How can a small helical protein grip a surface where greasy side chains lie among charged ones and exposed backbone groups? That is the problem posed by this site on a YbjN domain-containing protein from Actinomycetaceae, built from strands, loops and part of a helix. Every structure here is computed, and every gain, loss or lack of change is an estimate rather than a measurement.

The target sequence is: MSAPFAVPNDDQTPYPITFDRLLKAFSDKNFQVEQVSEGRVAGAMFDTTPFLIMLDTSNRFITIRAMWAADIPLASSTQQVFAAADSWNREMYFPTVYSMPDEDGNLQVCADFSIDAIAGISNDQLSENIDAGISTGLKAIEYMKQAAEQTLGWTDPRK

The starting minibinder, 87 residues long, is: YRNRRWTAENIAIFLYALIKELLARGASDEEAFDTLASFLRKMIRKPDNKTPEELLERIRRLARSPRARPRESRIFERIYERLAAER

Computed backbone of the complex, before any changes:
């Protein structure tokens, strides 16, 4: 005899994460997300920033990724971008900031907020971590924009 | 912060990240094509989509980017051809 996992009657008891549960947590906040039909990935916009939201195939790691593409050649900005990302990552627990070239060889910045839910996650924990992932992702992107303005001459186009 | 509607530019940023994630997770070319095309068809068909032609043009640019891996380029080209023909 075995019991499947039970869904707790309160918001404080951890229980297993699923992608449907993750999507419901966003929906409960009245956020519109766009699920990728075959994947365990969804997209959403917060302020002017696109986010990728995903759950790995083992139902363990939740990732909330903020993304920013600047019209700045990465080849000519590498040192300044590495220094800014390193400065953030040394000072902050979340998110992890990194850069890569976009399809035109320009700067793309990602900020990853990851949650290890191997032991489950409560409704309250999930709700708080979603807010933290979005808010800290936006702050990390703003930090990187400010660094680009200060060290690379980039100007925010007010979008 | 506020939850906002998508722009064609931000959809393209998302698709670039999505194809890399799908391929890293072991999706076949056909699985990646089906997934990306299905998502894009949904986004083009949304009643508040005001720039479907801009989105298609951005997909064509992704396909032709000199920095795209050949596999990614081929997948995006197939998507562009399919969705352009559907219009």
């Amino acid at each position: 005899m075995s019991a499947p996992f039970a869904v707790p009657n309160d918001d404080q008891t951890p229980y297993p994460i699923t992608f449907d549960r993750l999507l419901k947590a966003f929906s409960d906040k009245n956020f519109q997300v766009e699920q990728v039909s075959e994947g365990r990935v969804a997209g959403a916009m917060f302020d002017t920033t696109p986010f990728l939201i995903m759950l790995d195939t083992s139902n363990r790691f939740i990732t909330i990724r903020a993304m920013w593409a600047a019209d700045i050649p990465l080849a000519s900005s590498t040192q300044q971008v590495f220094a800014a990302a390193d400065s953030w990552n040394r000072e902050m627990y979340f998110p992890t900031v990194y850069s890569m070239p976009d399809e035109d060889g320009n700067l793309q910045v990602c900020a990853d907020f990851s949650i290890d839910a191997i032991a489950g996650i409560s409704n309250d924990q999930l709700s708080e971590n979603i807010d933290a992932g979005i808010s800290t992702g936006l702050k990390a992107i703003e930090y990187m924009k400010q660094a680009a303005e200060q060290t690379l001459g980039w100007t925010d186009p007010r979008k | 912060y506020r939850n906002r509607r998508w722009t064609a530019e931000n959809i393209a940023i998302f698709l670039y990240a999505l194809i890399k994630e799908l391929l890293a997770r072991g999706a076949s070319d056909e699985e990646a094509f089906d997934t990306l095309a299905s998502f894009l068809r949904k986004m083009i068909r949304k009643p508040d989509n005001k720039t479907p032609e801009e989105l298609l043009e951005r997909i064509r640019r992704l396909a032709r980017s000199p920095r795209a891996r050949p596999r990614e380029s081929r997948i995006f080209e197939r998507i562009y051809e399919r969705l352009a023909a559907e219009r």

Each round edits the reference, meaning the best design so far, beginning with this one.

Round 1. In the binder's opening loop, Tyr1 lies against target Phe31, Phe46, Ile134, Ser135 and Leu138 and hydrogen bonds to Asp131. What does Tyr1His do?

Prediction: Binding is expected to be weaker, so tyrosine stays. Histidine loses the phenylalanines and Asp131, suggesting that its smaller ring fills this patch less fully.

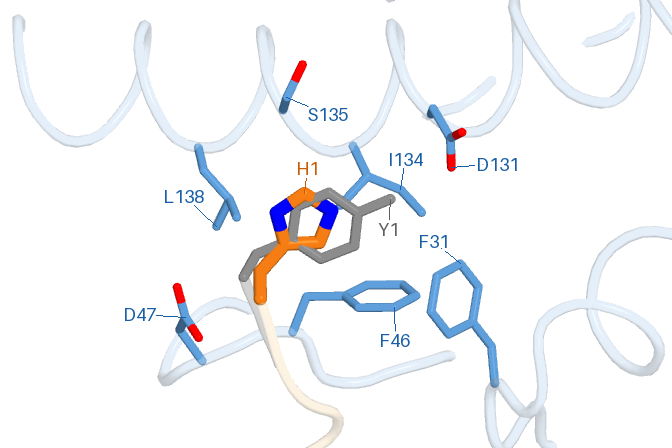
Tyr1His near target Phe31, Phe46 and Asp131, with the old side chain gray, the new one orange and target residues blue. Throughout, dashed lines are the polar contacts of just the one model drawn; a bond that most other predictions lack is treated as absent in the text.

Round 2. Binder Arg5, in the same loop, only grazes target Met45. Does reversing its charge with Arg5Glu matter?

Prediction: Modelled binding is about the same, and the reference stands. Glutamate also just brushes Met45, so neither charge seems to contribute much.

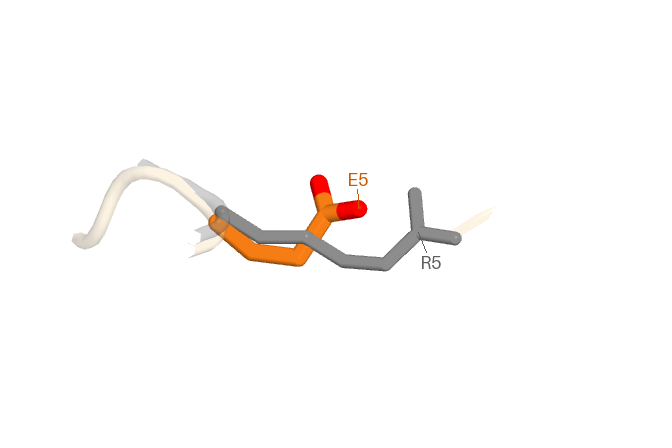
Arg5Glu, with no target residue close enough to draw.

Round 3. On the binder's first helix, Arg25 hydrogen bonds to the backbone of target Leu55 and sits near target Arg40. How does Arg25Glu fare?

Prediction: The variant is expected to be a stronger binder and becomes the reference. Glu25 has no steady partner in this model, and binder Thr35 leaves target Val36. Relief of the repulsion between the arginines probably outweighs the lost contacts.

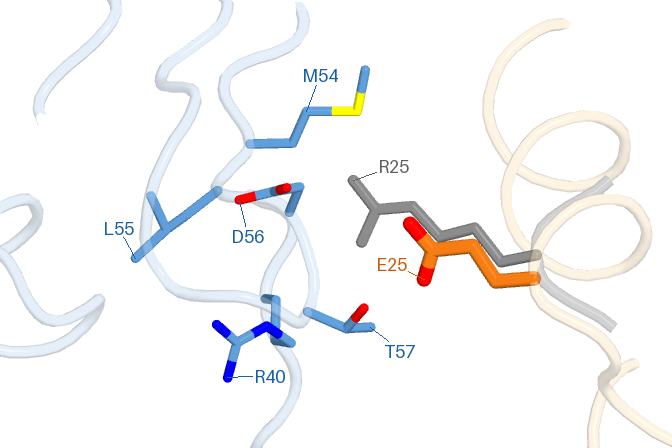
Arg25Glu beside target Arg40, Met54 and Leu55.

Round 4. Lys42, on the binder's second helix, forms a salt bridge with target Glu34 and a hydrogen bond to the Gln35 backbone. What follows from Lys42Arg?

Prediction: Computed binding is weaker, and lysine remains. Arginine keeps the hydrogen bond, and binder Thr35 regains target Val36, but the salt bridge disappears. The shape of the charged group apparently matters as well as its sign.

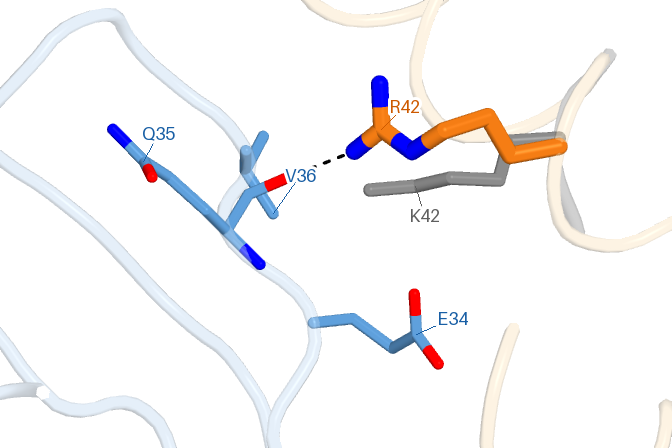
Lys42Arg with target Glu34, Gln35 and Val36.

Round 5. Binder Asn3, in the opening loop, touches target Phe31 and Phe46 and hydrogen bonds to the backbones of Gln32 and Met45. What happens with Asn3Tyr?

Prediction: A weaker binder is expected, so the edit is dropped. Tyrosine rests against Gln32 without those hydrogen bonds. Binder Arg4 gains target Thr48 but loses its backbone bond to Met45, while binder Tyr1 and Phe39 lose target Asp131 and Glu34, respectively. The small amide probably pins the loop in place.

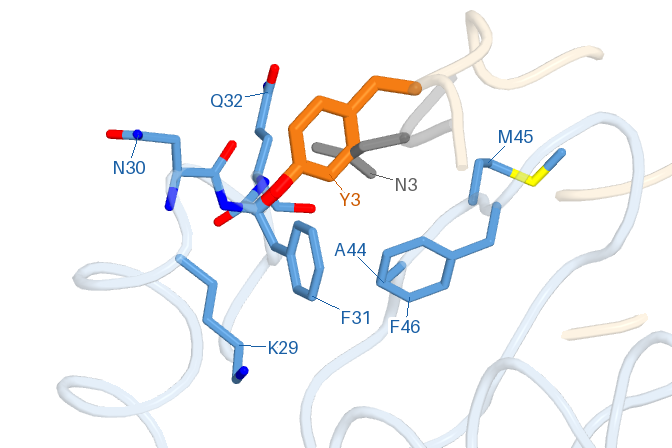
Asn3Tyr among target Phe31, Gln32, Met45 and Phe46.

Round 6. Phe14, on the binder's first helix, nestles against target Val36, Ala42, Gly43 and Leu52. What is the effect of Phe14Thr?

Prediction: Binding is computed to be far weaker, and phenylalanine stays. The variant cannot be placed reliably on the target, so its contacts are unknown. Small, polar threonine likely cannot cover this nonpolar patch as the ring does.

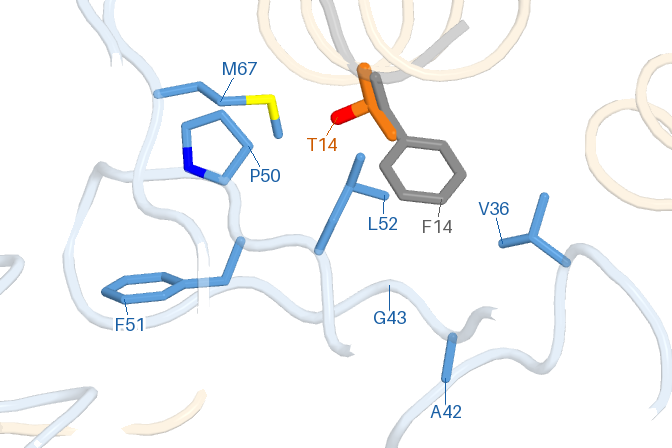
Phe14Thr with target Val36, Ala42, Gly43 and Leu52.

Round 7. In the opening loop, binder Arg4 pairs backbone to backbone with target Met45 and leans on Asp47. How does Arg4Glu compare?

Prediction: Expected binding is essentially unchanged, and the reference keeps arginine. Glutamate preserves these contacts, and binder Asn10 adds a hydrogen bond to the target Thr48 backbone. Backbone pairing is available to either residue, which may explain the tolerance.

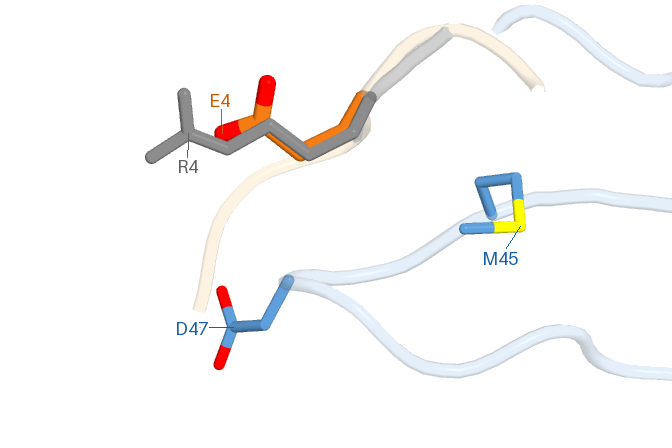
Arg4Glu beside target Met45 and Asp47.

Round 8. Binder Asn3 offers a polar amide to the target backbone, next to target Phe31 and Phe46. What about the compact, nonpolar replacement Asn3Val?

Prediction: Modelled binding is weaker, so asparagine remains. Valine touches only Gln32. Although binder Asn10 bonds to the target Thr48 backbone, binder Tyr1, Arg4 and Phe39 suffer the same losses as in round 5. This points to missing hydrogen bonds more than bulk.

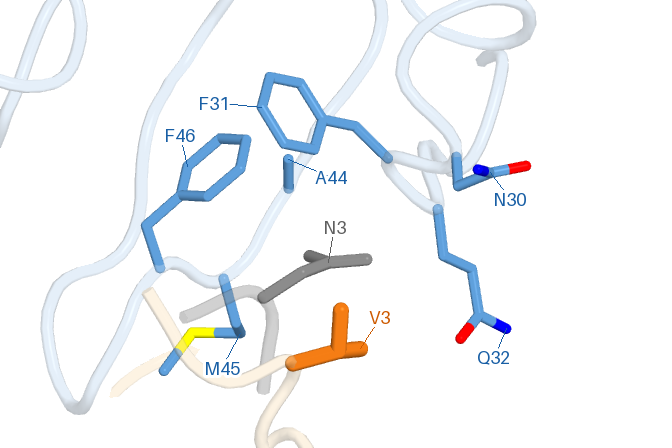
Asn3Val near target Phe31, Gln32, Met45 and Phe46.

Round 9. Isoleucine is a little longer than valine. What does Asn3Ile do where the binder's asparagine meets target Phe31, Gln32, Met45 and Phe46?

Prediction: This too is expected to be a weaker binder and is set aside. Isoleucine reaches Phe31, but binder Arg4 loses its Met45 pairing and binder Phe39 leaves target Glu34. Nonpolar contact seems a poor substitute for the amide's bonds.

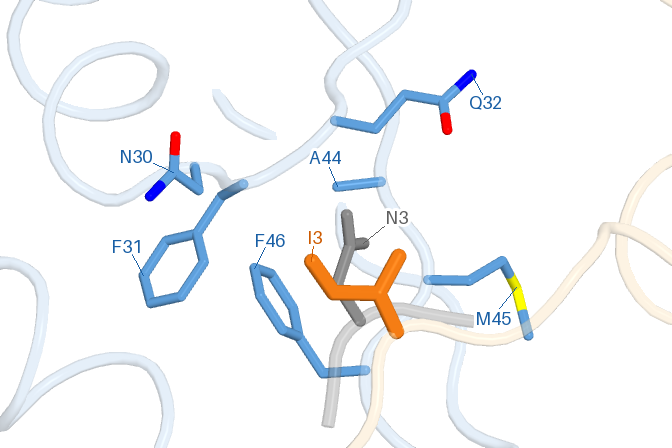
Asn3Ile with target Phe31, Gln32, Met45 and Phe46.

Round 10. Glu21, on the binder's first helix, touches target Met54 and forms a salt bridge with Arg65. What comes of Glu21Leu?

Prediction: Computed binding is stronger, and Leu21 joins Glu25 in the reference. The binder shifts, with leucine against target Met100 and its backbone bonded to Gln108. Binder Arg4 gains packing with target Met45, plus a salt bridge to Asp47 and a hydrogen bond to its backbone. Binder Trp6 and Asn10 leave target Pro50, and binder Ile13 leaves target Ala69. The benefit may reflect both the hydrophobic contact and the new seating.

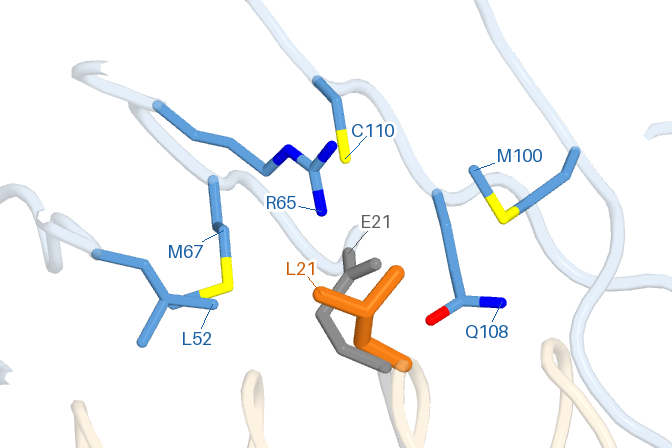
Glu21Leu near target Arg65, Met100 and Gln108, with the old binder laid onto the new pose.

Round 11. In this reference, binder Asn3 still meets target Phe31, Phe46 and the Gln32 and Met45 backbones. How does Asn3Glu perform?

Prediction: Binding is expected to weaken, so the reference holds. Glutamate hardly reaches Gln32. Binder Trp6 bonds to that residue's backbone, but binder Arg4 loses its polar links to target Asp47. Charged glutamate cannot donate hydrogen bonds as an amide does, a likely cause.

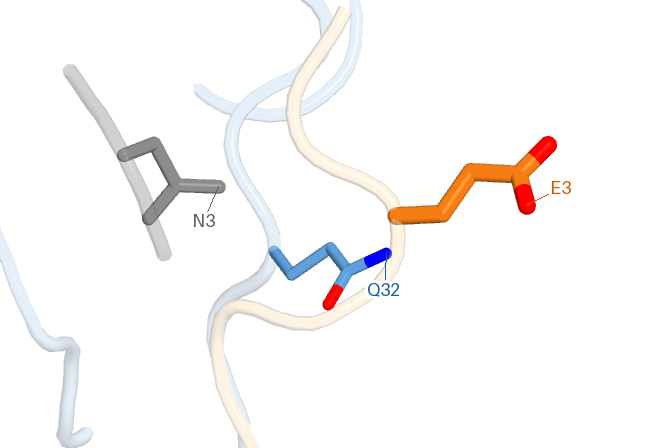
Asn3Glu beside target Gln32, with the old binder overlaid on the new pose.

Round 12. Arg71, on the binder's fourth helix, lies against target Glu103 in a salt bridge. What does Arg71Leu bring?

Prediction: A far weaker binder is expected, and arginine stays. Leucine finds no lasting contact, and the binder moves. Its Trp6 and Asn10 regain target Pro50 and its Phe14 meets Ala42, but its Arg4 loses the gains of round 10. The salt bridge plausibly helps hold the whole arrangement.

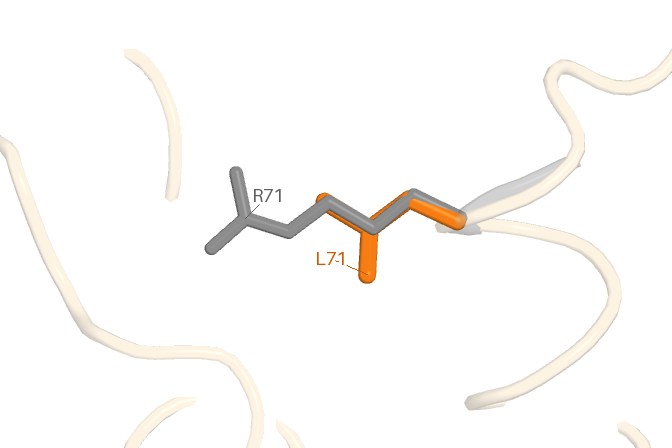
Arg71Leu, with the old binder laid onto the new pose and no target residue near enough to draw.

Round 13. Met43, on the binder's second helix, rests against target Glu34. What changes with Met43Val?

Prediction: Modelled binding is far weaker, so methionine is kept. Valine still touches Glu34, and the local contacts do not explain so large a drop. The binder does shift: its Trp6 and Tyr16 gain target Pro50 and Asp102, respectively, while its Arg4 loses the round 10 contacts.

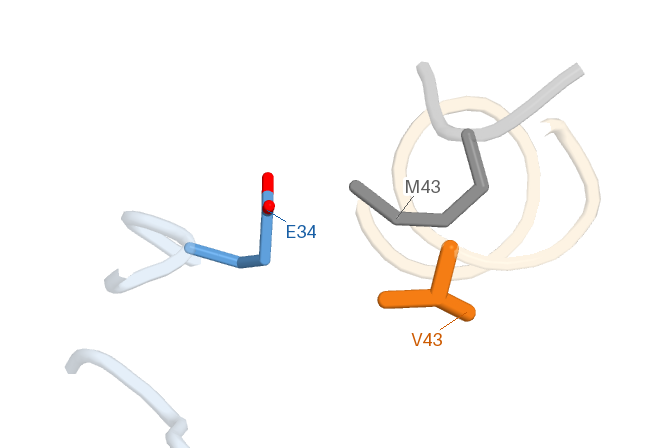
Met43Val next to target Glu34.

Round 14. Binder Tyr1 still spans target Phe31, Phe46, Asp131, Ile134, Ser135 and Leu138. What does Tyr1His do in the present reference?

Prediction: This time computed binding is about level, and tyrosine remains. Histidine touches only Ser135 and Leu138, and binder Arg4 loses its bond to the target Asp47 backbone. The contacts do not explain the difference from round 1; the edit's cost seems to depend on the surrounding design.

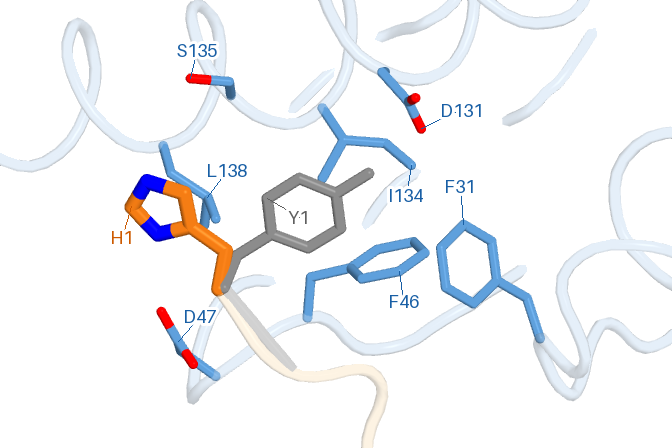
Tyr1His among target Phe31, Phe46, Ser135 and Leu138.

Round 15. Lys20, on the binder's first helix, touches target Ala69 and Gln108 and pairs its charge with Asp102. Where does Lys20His lead?

Prediction: The variant is expected to be a weaker binder and is not kept. Histidine has no stable partner, and the binder shifts, reversing the gains and losses seen at its Arg4, Trp6, Asn10 and Ile13 in round 10. Shorter and mostly uncharged, histidine probably cannot hold Asp102.

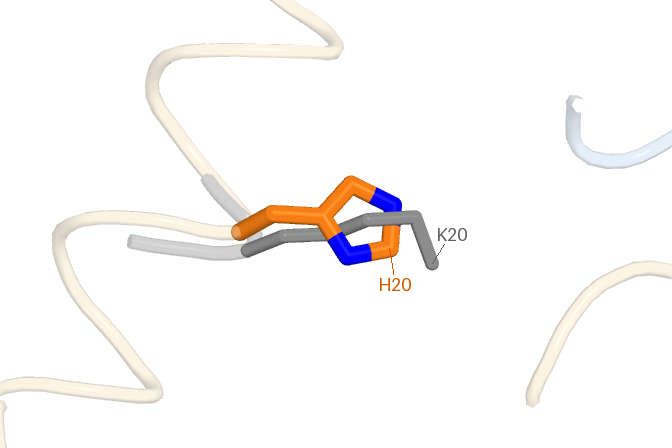
Lys20His, with the old binder overlaid on the new pose and no target residue within drawing range.

Round 16. On the same helix, binder Tyr16 contacts target Ala69 and hydrogen bonds to Asp71. How does Tyr16Arg turn out?

Prediction: Binding is computed to be weaker, so tyrosine stays. Arginine reaches target Asp102 and forms a salt bridge with Glu103, but the binder shifts, with the same changes elsewhere as in round 15. The added charge pair apparently does not repay what is lost.

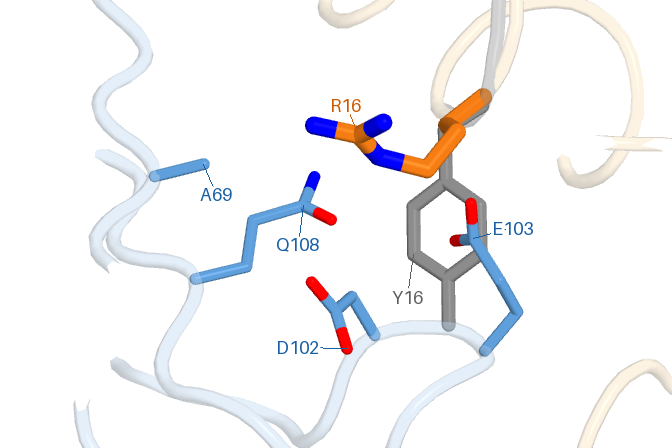
Tyr16Arg near target Ala69, Asp102 and Glu103, with the old binder laid onto the new pose.

Round 17. Phe39, on the binder's second helix, covers target Glu34 and Val36. Does Phe39Val make a difference?

Prediction: Modelled binding hardly changes, and the reference stands. Valine keeps the same partners, suggesting that a ring is unnecessary here. Binder Lys42 gains packing with Glu34, while binder Lys20 leaves target Ala69 and binder Leu21 loses its bond to target Gln108.

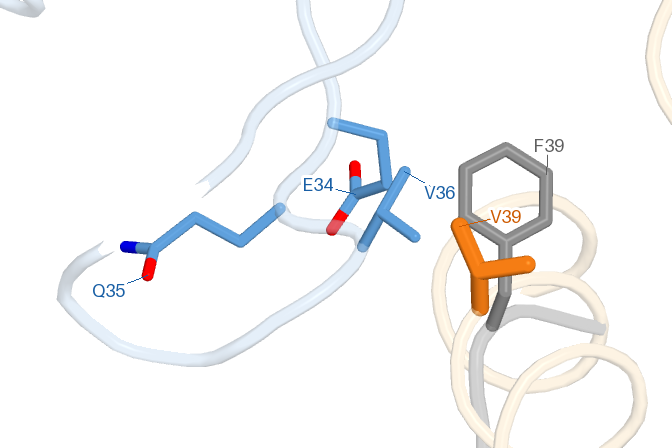
Phe39Val with target Glu34, Gln35 and Val36.

Round 18. Binder Arg69, in the loop before the fourth helix, lies against target Asp104 in a salt bridge. What results from Arg69Ser?

Prediction: A stronger binder is expected, and the edit enters the reference. Serine touches target Glu103, and the binder's Lys20 backbone bonds to target Gln108. Binder Tyr16 and Arg67 lose their links to target Asp71, and binder Arg71 loses packing with Glu103 but keeps the salt bridge. A smaller residue may let the loop settle, though the contacts do not clearly explain the gain.

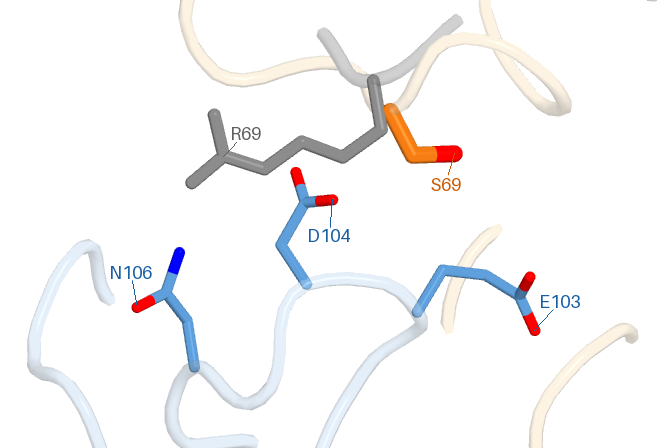
Arg69Ser beside target Glu103, Asp104 and Asn106.

The best design overall carries Arg25Glu, Glu21Leu and Arg69Ser. Its predicted binding is far stronger than the starting design's, and its interface is modelled with confidence.

Its sequence is: YRNRRWTAENIAIFLYALIKLLLAEGASDEEAFDTLASFLRKMIRKPDNKTPEELLERIRRLARSPRASPRESRIFERIYERLAAER

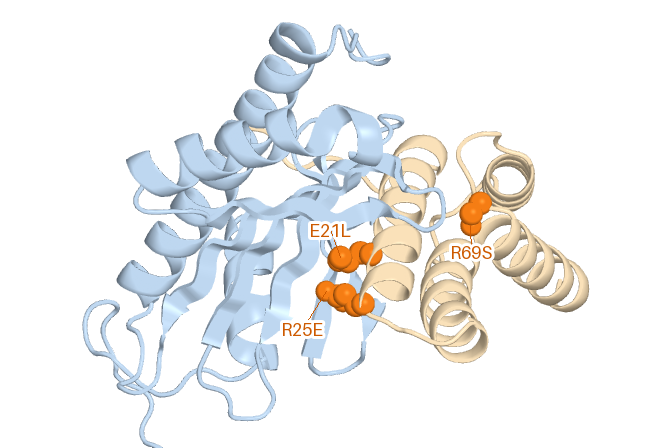
The final complex, with the target pale blue, the binder pale orange and side chains that differ from the start as orange spheres.

What, then, does this target want? The predictions favor a binder loop fastened to the target backbone by Asn3, whose amide outperforms every replacement tried. Beside it, Tyr1 matches or beats histidine. On the first helix, they favor a large hydrophobic Phe14 over target Val36 and Leu52, nonpolar Leu21 against target Met100, and tyrosine over arginine at position 16. On the second, they strongly prefer methionine to valine at position 43.

For charge, the predictions favor binder Lys20, Lys42 and Arg71 facing target Asp102, Glu34 and Glu103, respectively. They prefer glutamate at binder position 25, which pairs with target Arg65 in the final model, and small serine at position 69. Binder positions 4, 5 and 39 tolerate the replacements tried.

The predictions argue against putting positive charge near target Arg40, trading the ring at binder position 14 for a small polar group, or judging a salt bridge without asking how the rest of the binder sits.